Client: The target is the bacterial CsgBAC operon transcriptional regulatory protein, and the site is a mostly helical patch with adjoining loops.

Target sequence: MINFSGNLSSSRQIVFITHPSIQSQAFANYLTNTLSVRVTLHNINKPLTQRLPKESVILFDIAVSNKKLNGLWRDIIRSCAENPRLLIINSAQKYELYEMAQWPALYGVFRHDDDESRLIEGVKAVLNGEQTAELSVMHPAMYAADHTSIPTESSPLTERECEILNELRCGATNMDIARALFISENTVRTHLYNVFRKLSVKNRTQAVSWANEHLRH

Starting minibinder, 64 residues: MFKLSNVSSGELFRLIREMRRKFENGDLIDEDEGTKFLYDRNPGMSLEDAKEIAKRVKEEMKNQ

Computed backbone of the complex, before any changes:
Amino acid sequence: MINFSGNLSSSRQIVFITHPSIQSQAFANYLTNTLSVRVTLHNINKPLTQRLPKESVILFDIAVSNKKLNGLWRDIIRSCAENPRLLIINSAQKYELYEMAQWPALYGVFRHDDDESRLIEGVKAVLNGEQTAELSVMHPAMYAADHTSIPTESSPLTERECEILNELRCGATNMDIARALFISENTVRTHLYNVFRKLSVKNRTQAVSWANEHLRH
Amino acid sequence: MFKLSNVSSGELFRLIREMRRKFENGDLIDEDEGTKFLYDRNPGMSLEDAKEIAKRVKEEMKNQ
Repeated sequence: MINFSGNLSSSRQIVFITHPSIQSQAFANYLTNTLSVRVTLHNINKPLTQRLPKESVILFDIAVSNKKLNGLWRDIIRSCAENPRLLIINSAQKYELYEMAQWPALYGVFRHDDDESRLIEGVKAVLNGEQTAELSVMHPAMYAADHTSIPTESSPLTERECEILNELRCGATNMDIARALFISENTVRTHLYNVFRKLSVKNRTQAVSWANEHLRH
Repeated sequence: MFKLSNVSSGELFRLIREMRRKFENGDLIDEDEGTKFLYDRNPGMSLEDAKEIAKRVKEEMKNQ
């Protein structure tokens, strides 16, 4: 692998969380061509289908989000991403500082009207492990929210079944789960079968949707 | 998706982003104005491509 100047690039990948659209695809293409990186465009309304790469740069399009999706993706990034670097894009001109401070691993915030060249330079800086110039004056001090526990209603699932379902939310494959839990893939399939039966769902996607609605990290 | 051999990816992103802003604030009202906006700013783009892009942007805005 050919290194950029100054940094070892073990993951030159961007996960772009937004609505698939001609605009978001055009931006993904622009990033790919200009920065020589792989950009995976992910629909903000769909569960993960694969694990986030280690040290991923995550672009989050806050303009197509809402309070519920913000909470969900903060939890996913906090729980499922290993050493991520988050860049929020398309924010409103006036954004609430305390809401931005709740995002894990925040490296920068760009407004919907920021110049395209500044946006590219910001993404380049974050790829190199730097916070953007605008954020360097806005300390990304994450104040611990009172989020230490989430009331969990009684669930028909065992503790193991909940662990497996949370891994599914993170995009884990059966092999990933088997390795993480030190059990066989066959054992994972048996647990998943029981989960699907208990939740009255037919497939993995439906199970993840159920977990997103009923389980929080 | 669209492949526009005469338009760089950066230029296309910038034009689409600006056109969407103009639709949102009322500077552009319909597909015909969107088409003209794109073509005027990139005459290397075919009229057919400009029309399709403007149509797609308008359609996608309605689905928000």

Consultant: Every structure and outcome here comes from prediction, and none from measurement. The binder's first helix lies along the target from Ile22 to Asn33 and reaches target Glu116, while its third helix meets target Ile22. Residues are the binder's unless we assign them to the target.

Client: The first step is R14M. Arg14 rests against target Glu116. What happens?

Consultant: Predicted affinity falls, and no reliable pose emerges. A positive charge probably suits that acidic neighbor better than neutral methionine. The starting design remains the incumbent, our best so far.

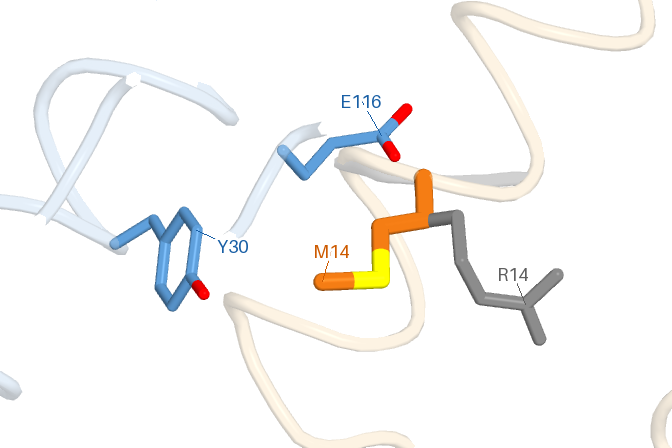
R14M overlaid on the earlier pose near target Tyr30 and Glu116, with the old side chain gray, the new orange and target residues blue. In every panel, a dashed line is a polar contact in that particular model; the text counts only contacts that most of the models share.

Client: And R17K+S46T? Arg17 forms a salt bridge with target Glu116 and hydrogen bonds to the target backbone at His112 and Asp114. Ser46, in a loop, has no lasting contact.

Consultant: Predicted affinity is about level, so the incumbent stays. The pose shifts, and Lys17 only grazes target Gln23 and His112. Arg14 takes over the salt bridge, which may compensate.

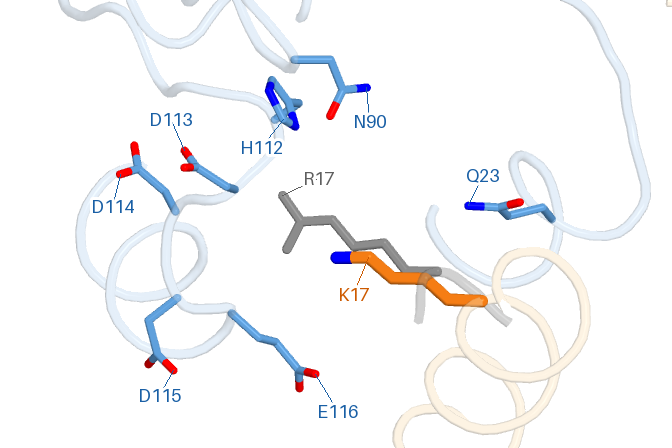
R17K with target residues including Gln23, His112, Asp114 and Glu116.

Client: What about F13W? In the first helix, Phe13 sits against target Ala26, Phe27, Tyr30 and Glu116.

Consultant: This mutation is expected to enhance affinity and is kept. Trp13 retains those partners and adds target Leu119, suggesting that the larger ring fills this largely hydrophobic patch better. Leu12 now meets target Ala26, and the salt bridge passes from Arg17 to Arg14, although Ser9 loses its hydrogen bond to target Asn33.

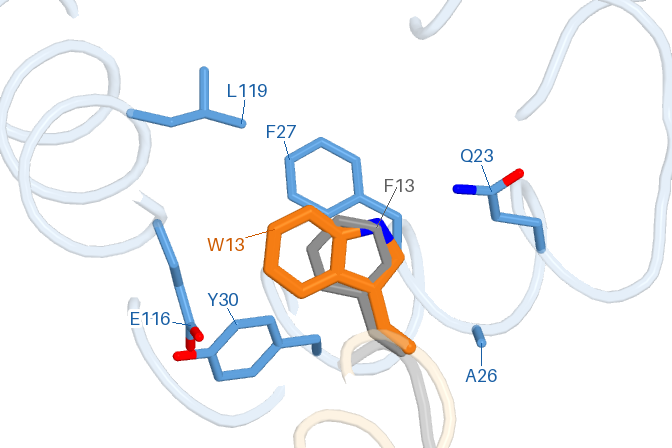
F13W in the new pose, among target Ala26, Phe27, Tyr30, Glu116 and Leu119.

Client: Next is S9H+G10W+W13H. Ser9 touches target Asn29 and Tyr30, Gly10 grazes that tyrosine, and Trp13 occupies the hydrophobic patch.

Consultant: Predicted affinity falls, with no dependable pose, and the incumbent stands. Histidine may fill the patch poorly, or the bulkier residues at 9 and 10 may crowd the target helix.

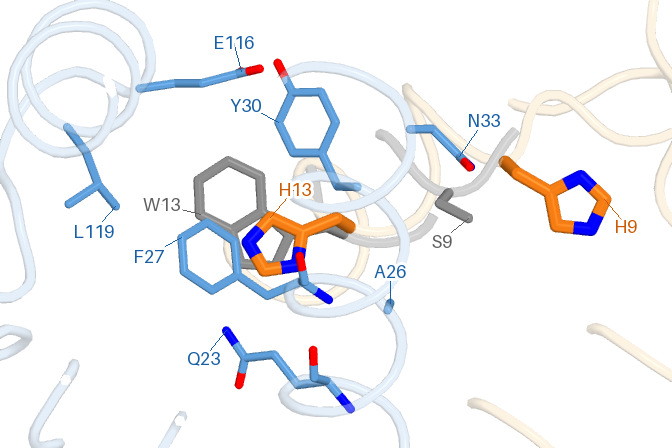
S9H and W13H overlaid on the earlier pose near target Ala26, Phe27, Tyr30 and Asn33.

Client: W13L+R17L changes the same tryptophan, plus Arg17, which bonds to the target backbone at His112 and Asp114.

Consultant: The pair is expected to reduce affinity sharply and is dropped. The binder cannot be placed confidently. Leucine offers neither a broad ring nor side-chain hydrogen bonds, and either loss could matter.

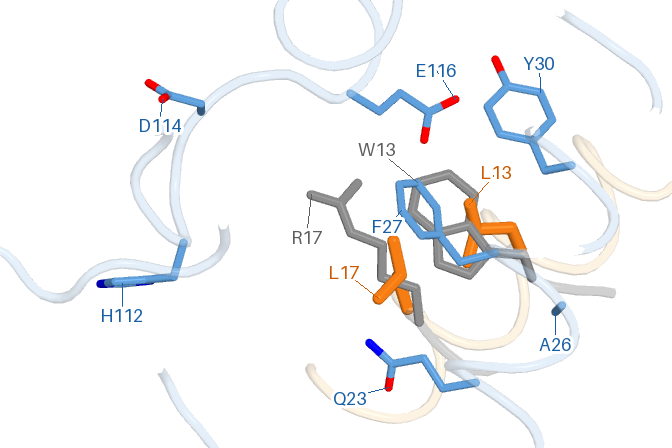
W13L and R17L with target Phe27, Tyr30, His112, Asp114 and Glu116.

Client: How about E33A? Glu33, in the second helix, makes no consistent target contact.

Consultant: Predicted affinity rises, giving a new incumbent. Ala33 makes no consistent contact either. Ser9 regains its bond to target Asn33, while Trp13 loses target Leu119 and Arg17 its bond to target Asp114. These contacts don't explain the gain.

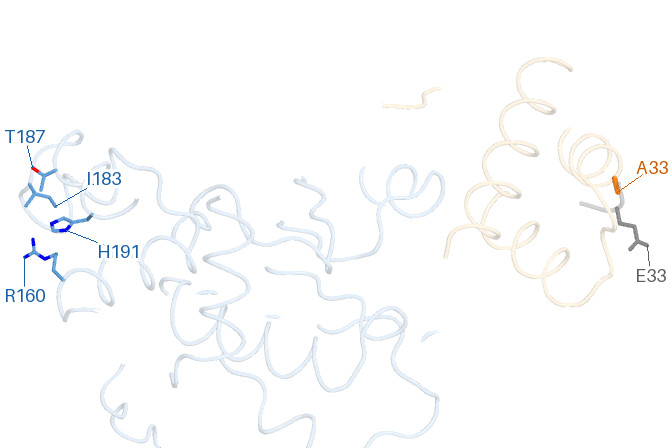
E33A with target Arg160, Ile183, Thr187 and His191.

Client: Now M1Y+F2D+E60S. Met1 has no regular partner, and Phe2 touches target Ile22. Glu60, in the third helix, lies against target Ser21 and Ile22 and hydrogen-bonds to the latter's backbone.

Consultant: Predicted affinity falls steeply, no convincing pose remains, and we keep the incumbent. Aspartate is probably a poor neighbor for isoleucine, and serine may be too short to reach the backbone.

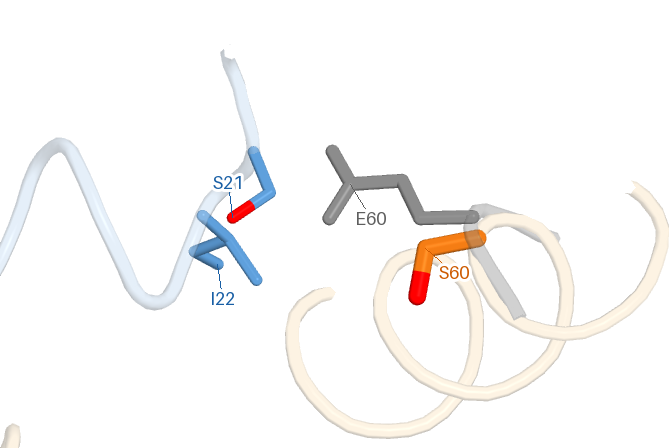
E60S overlaid on the earlier pose beside target Ser21 and Ile22.

Client: And K3Q+W13H+V57Y? Lys3 has no stable contact, Trp13 covers its patch, and Val57 brushes target Ile22.

Consultant: These are expected to reduce affinity greatly, so none is kept. The pose is uncertain. Shrinking Trp13 is again a suspect, though tyrosine at 57 could also cause crowding.

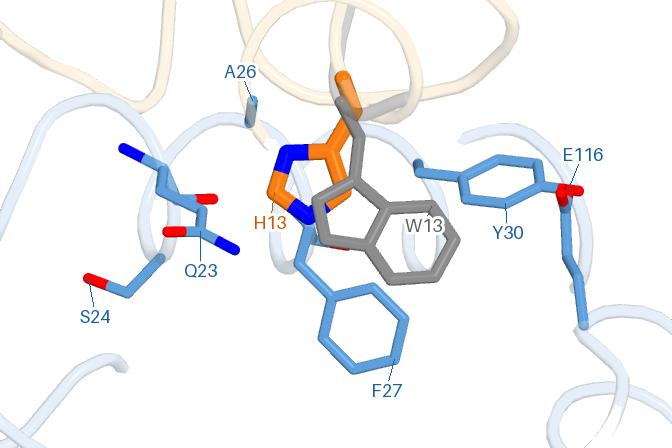
W13H overlaid on the earlier pose near target Ala26, Phe27, Tyr30 and Glu116.

Client: What of I16A+R17K? Ile16 contacts target Ile22 and Gln23, and Arg17 now only skims that glutamine.

Consultant: Predicted affinity rises, and both are carried forward. Ala16, Lys17 and Trp13 all rest against target Gln23, while Leu12 picks up target Ile22. A smaller residue at 16 may let the helix settle closer, but this step doesn't separate the two mutations.

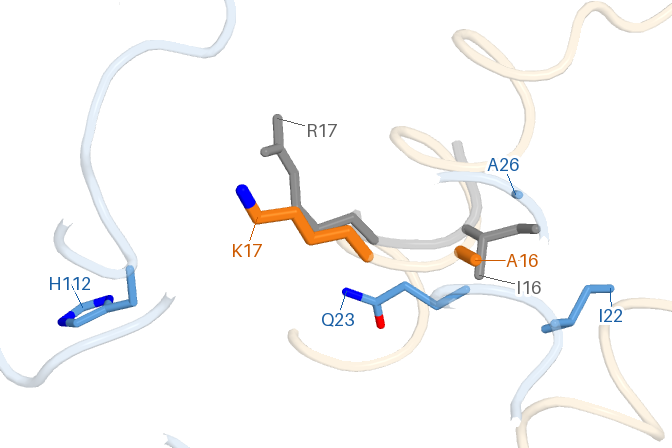
I16A and R17K with target Ile22, Gln23, Ala26 and His112.

Client: Then S9P+G10S. Ser9 touches target Asn29 and Tyr30 and bonds to target Asn33, while Gly10 just reaches the tyrosine.

Consultant: There is little change in predicted affinity, so the incumbent holds. Pro9 keeps the packing without the hydrogen bond, and Ser10 leans on target Tyr30, to which Arg14 loses a hydrogen bond. Gains and losses may cancel.

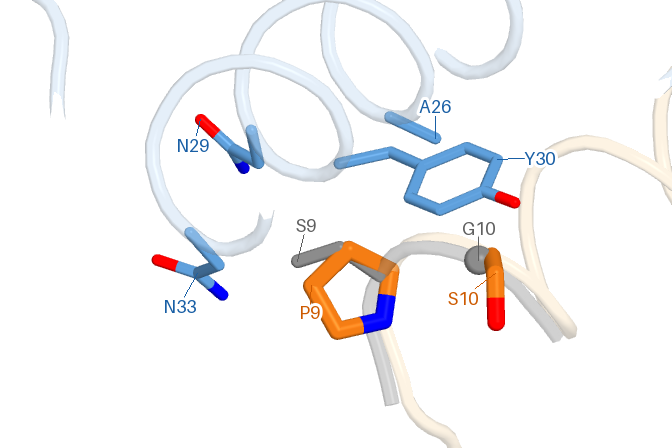
S9P and G10S with target Ala26, Asn29, Tyr30 and Asn33.

Client: How does R20P+E60V fare? Arg20 lightly touches target Gln23, and Glu60 holds the backbone of target Ile22.

Consultant: Predicted affinity falls a long way, and both are discarded. No pose is trustworthy. Proline may disrupt the first helix, and valine's side chain cannot accept a hydrogen bond.

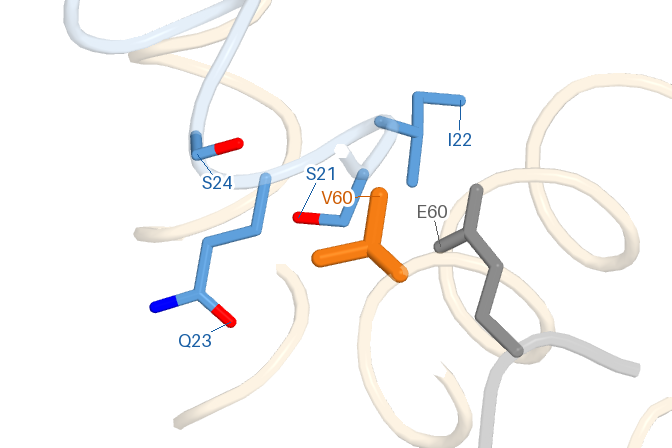
E60V overlaid on the earlier pose near target Ser21, Ile22, Gln23 and Ser24.

Client: Consider M1S+L4V+I53V. Loop residues Met1 and Leu4 lack steady contacts, while Ile53, in the third helix, meets target Ile22.

Consultant: Together they are expected to enhance affinity, and they join the incumbent. Ser1 now touches target Gln25, Val53 keeps target Ile22, and Val4 stays unengaged. The added contact may help, though no single mutation can take the credit.

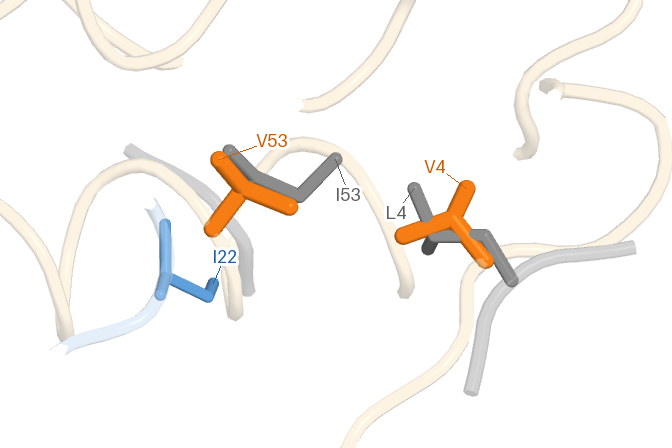
I53V and L4V with target Ile22.

Client: S5P+N42S changes two loop residues, neither in regular contact with the target.

Consultant: Predicted affinity rises, so both are kept. Neither new residue engages the target, but Trp13 regains target Leu119, Ser9 bonds to the backbone of target Tyr30, and Arg14 presses against target Glu116. The effect is presumably indirect, perhaps through proline stiffening the loop before the first helix.

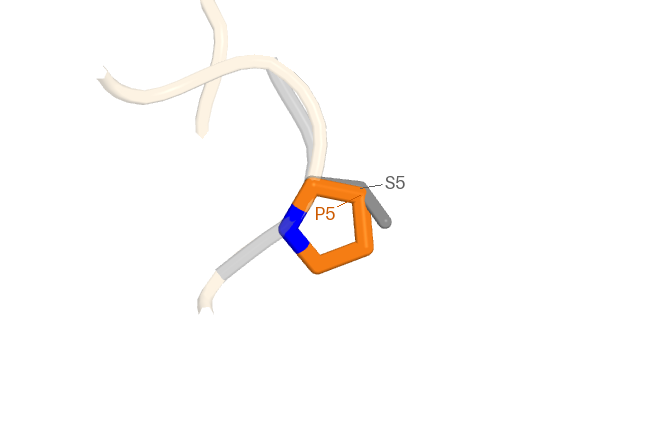
S5P, with no target residue near enough to draw.

Client: And F2S+L12N+E60Q? Phe2 and Leu12 both touch target Ile22, Leu12 also meets target Ala26, and Glu60 makes its backbone bond.

Consultant: Predicted affinity falls sharply, without a credible pose, and the incumbent is unchanged. Polar replacements probably strip the hydrophobic cover from target Ile22. Glutamine can still hydrogen-bond, but its missing charge might matter.

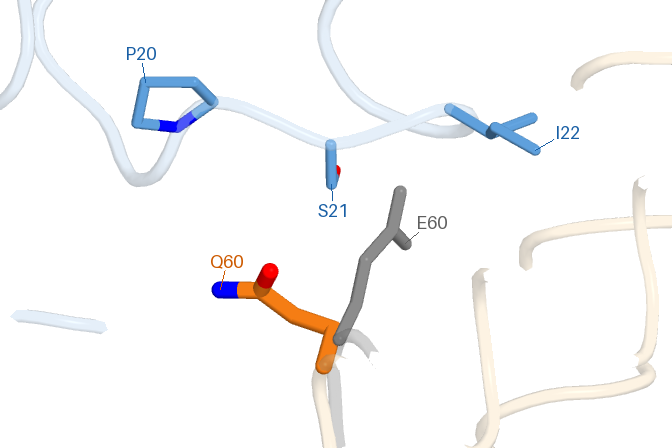
E60Q overlaid on the earlier pose beside target Pro20, Ser21 and Ile22.

Client: What about S1H+E60L? Ser1 now only brushes target Gln25. Glu60 still sits on target Ser21 and bonds to target Ile22.

Consultant: This is expected to reduce affinity substantially and isn't adopted. The binder's placement is unresolved. Since Ser1 has so little contact, losing glutamate's hydrogen bond seems the likelier cause.

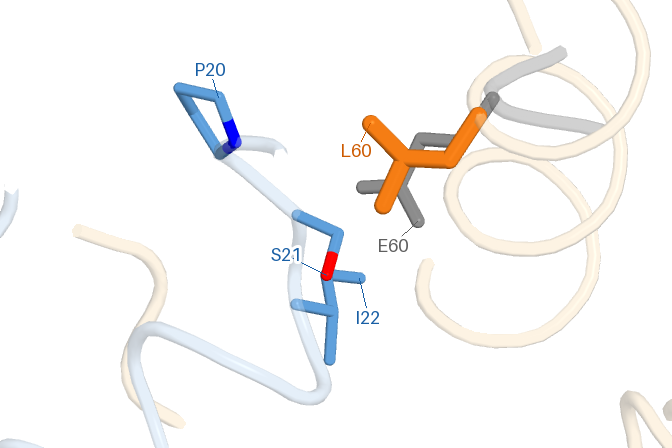
E60L overlaid on the earlier pose beside target Pro20, Ser21 and Ile22.

Client: Take S9I+R14K+E60H. Ser9 hydrogen-bonds to target Tyr30 and Asn33, Arg14 bonds to that tyrosine and pairs with target Glu116, and Glu60 is as before.

Consultant: Predicted affinity falls far below the incumbent's, so these are set aside. With no firm pose, I can only infer disrupted polar contacts. Isoleucine lacks serine's hydroxyl, lysine offers fewer hydrogen bonds than arginine, and histidine lacks glutamate's negative charge.

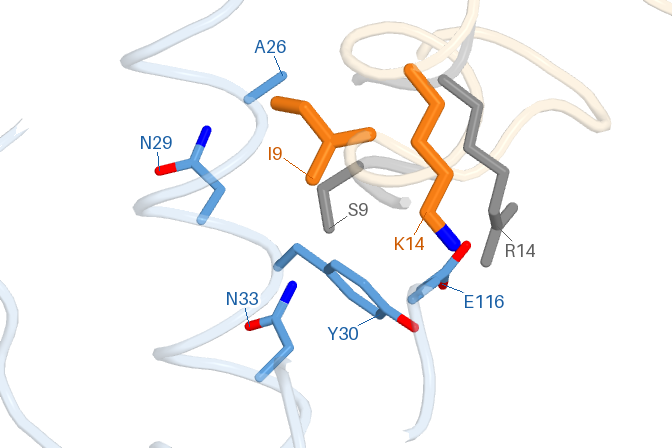
S9I and R14K overlaid on the earlier pose near target Asn29, Tyr30, Asn33 and Glu116.

Client: And L12K+V57A+E60D? Leu12 lies on target Ile22 and Ala26, Val57 grazes that isoleucine, and Glu60 bonds to its backbone.

Consultant: The set is expected to reduce affinity markedly, leaves no clear pose, and is rejected. Lysine may put a charge against a nonpolar surface, while aspartate keeps glutamate's charge but may lack its reach.

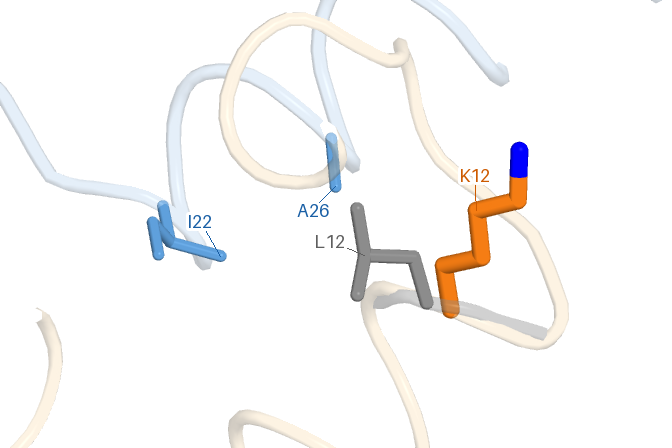
L12K overlaid on the earlier pose near target Ile22 and Ala26.

Client: Which design comes out best?

Consultant: The incumbent, carrying M1S+L4V+S5P+F13W+I16A+R17K+E33A+N42S+I53V. Its predicted affinity is far above the starting design's, and its interface is confidently modelled.

Its sequence: SFKVPNVSSGELWRLAKEMRRKFENGDLIDEDAGTKFLYDRSPGMSLEDAKEVAKRVKEEMKNQ

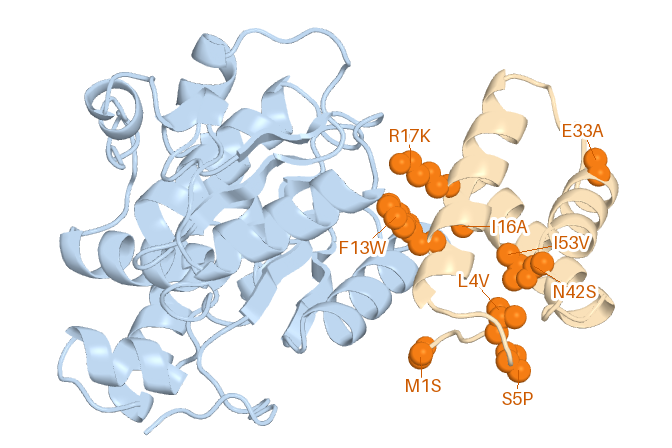
The final complex, with the target pale blue, the binder pale orange and side chains that differ from the start as orange spheres.

Client: So what does this target want from a binder?

Consultant: The predictions favor a large aromatic residue at 13, with tryptophan spanning target Ala26, Phe27, Tyr30 and Leu119. They favor hydrophobic cover for target Ile22 from Phe2, Leu12 and Val53, and the pairing of small Ala16 with Lys17 beside target Gln23.

Around that core they favor polar partners: Ser9 for target Asn33, Arg14 for target Glu116 and Tyr30, and Glu60 for the backbone of target Ile22.

They argue against shrinking position 13, neutralizing 14, putting polar residues at 2 or 12, placing proline at 20, or replacing Glu60. Every step that changes Glu60 lowers predicted affinity greatly, but always alongside other mutations, and of these warnings only the one at 14 rests on a mutation made alone.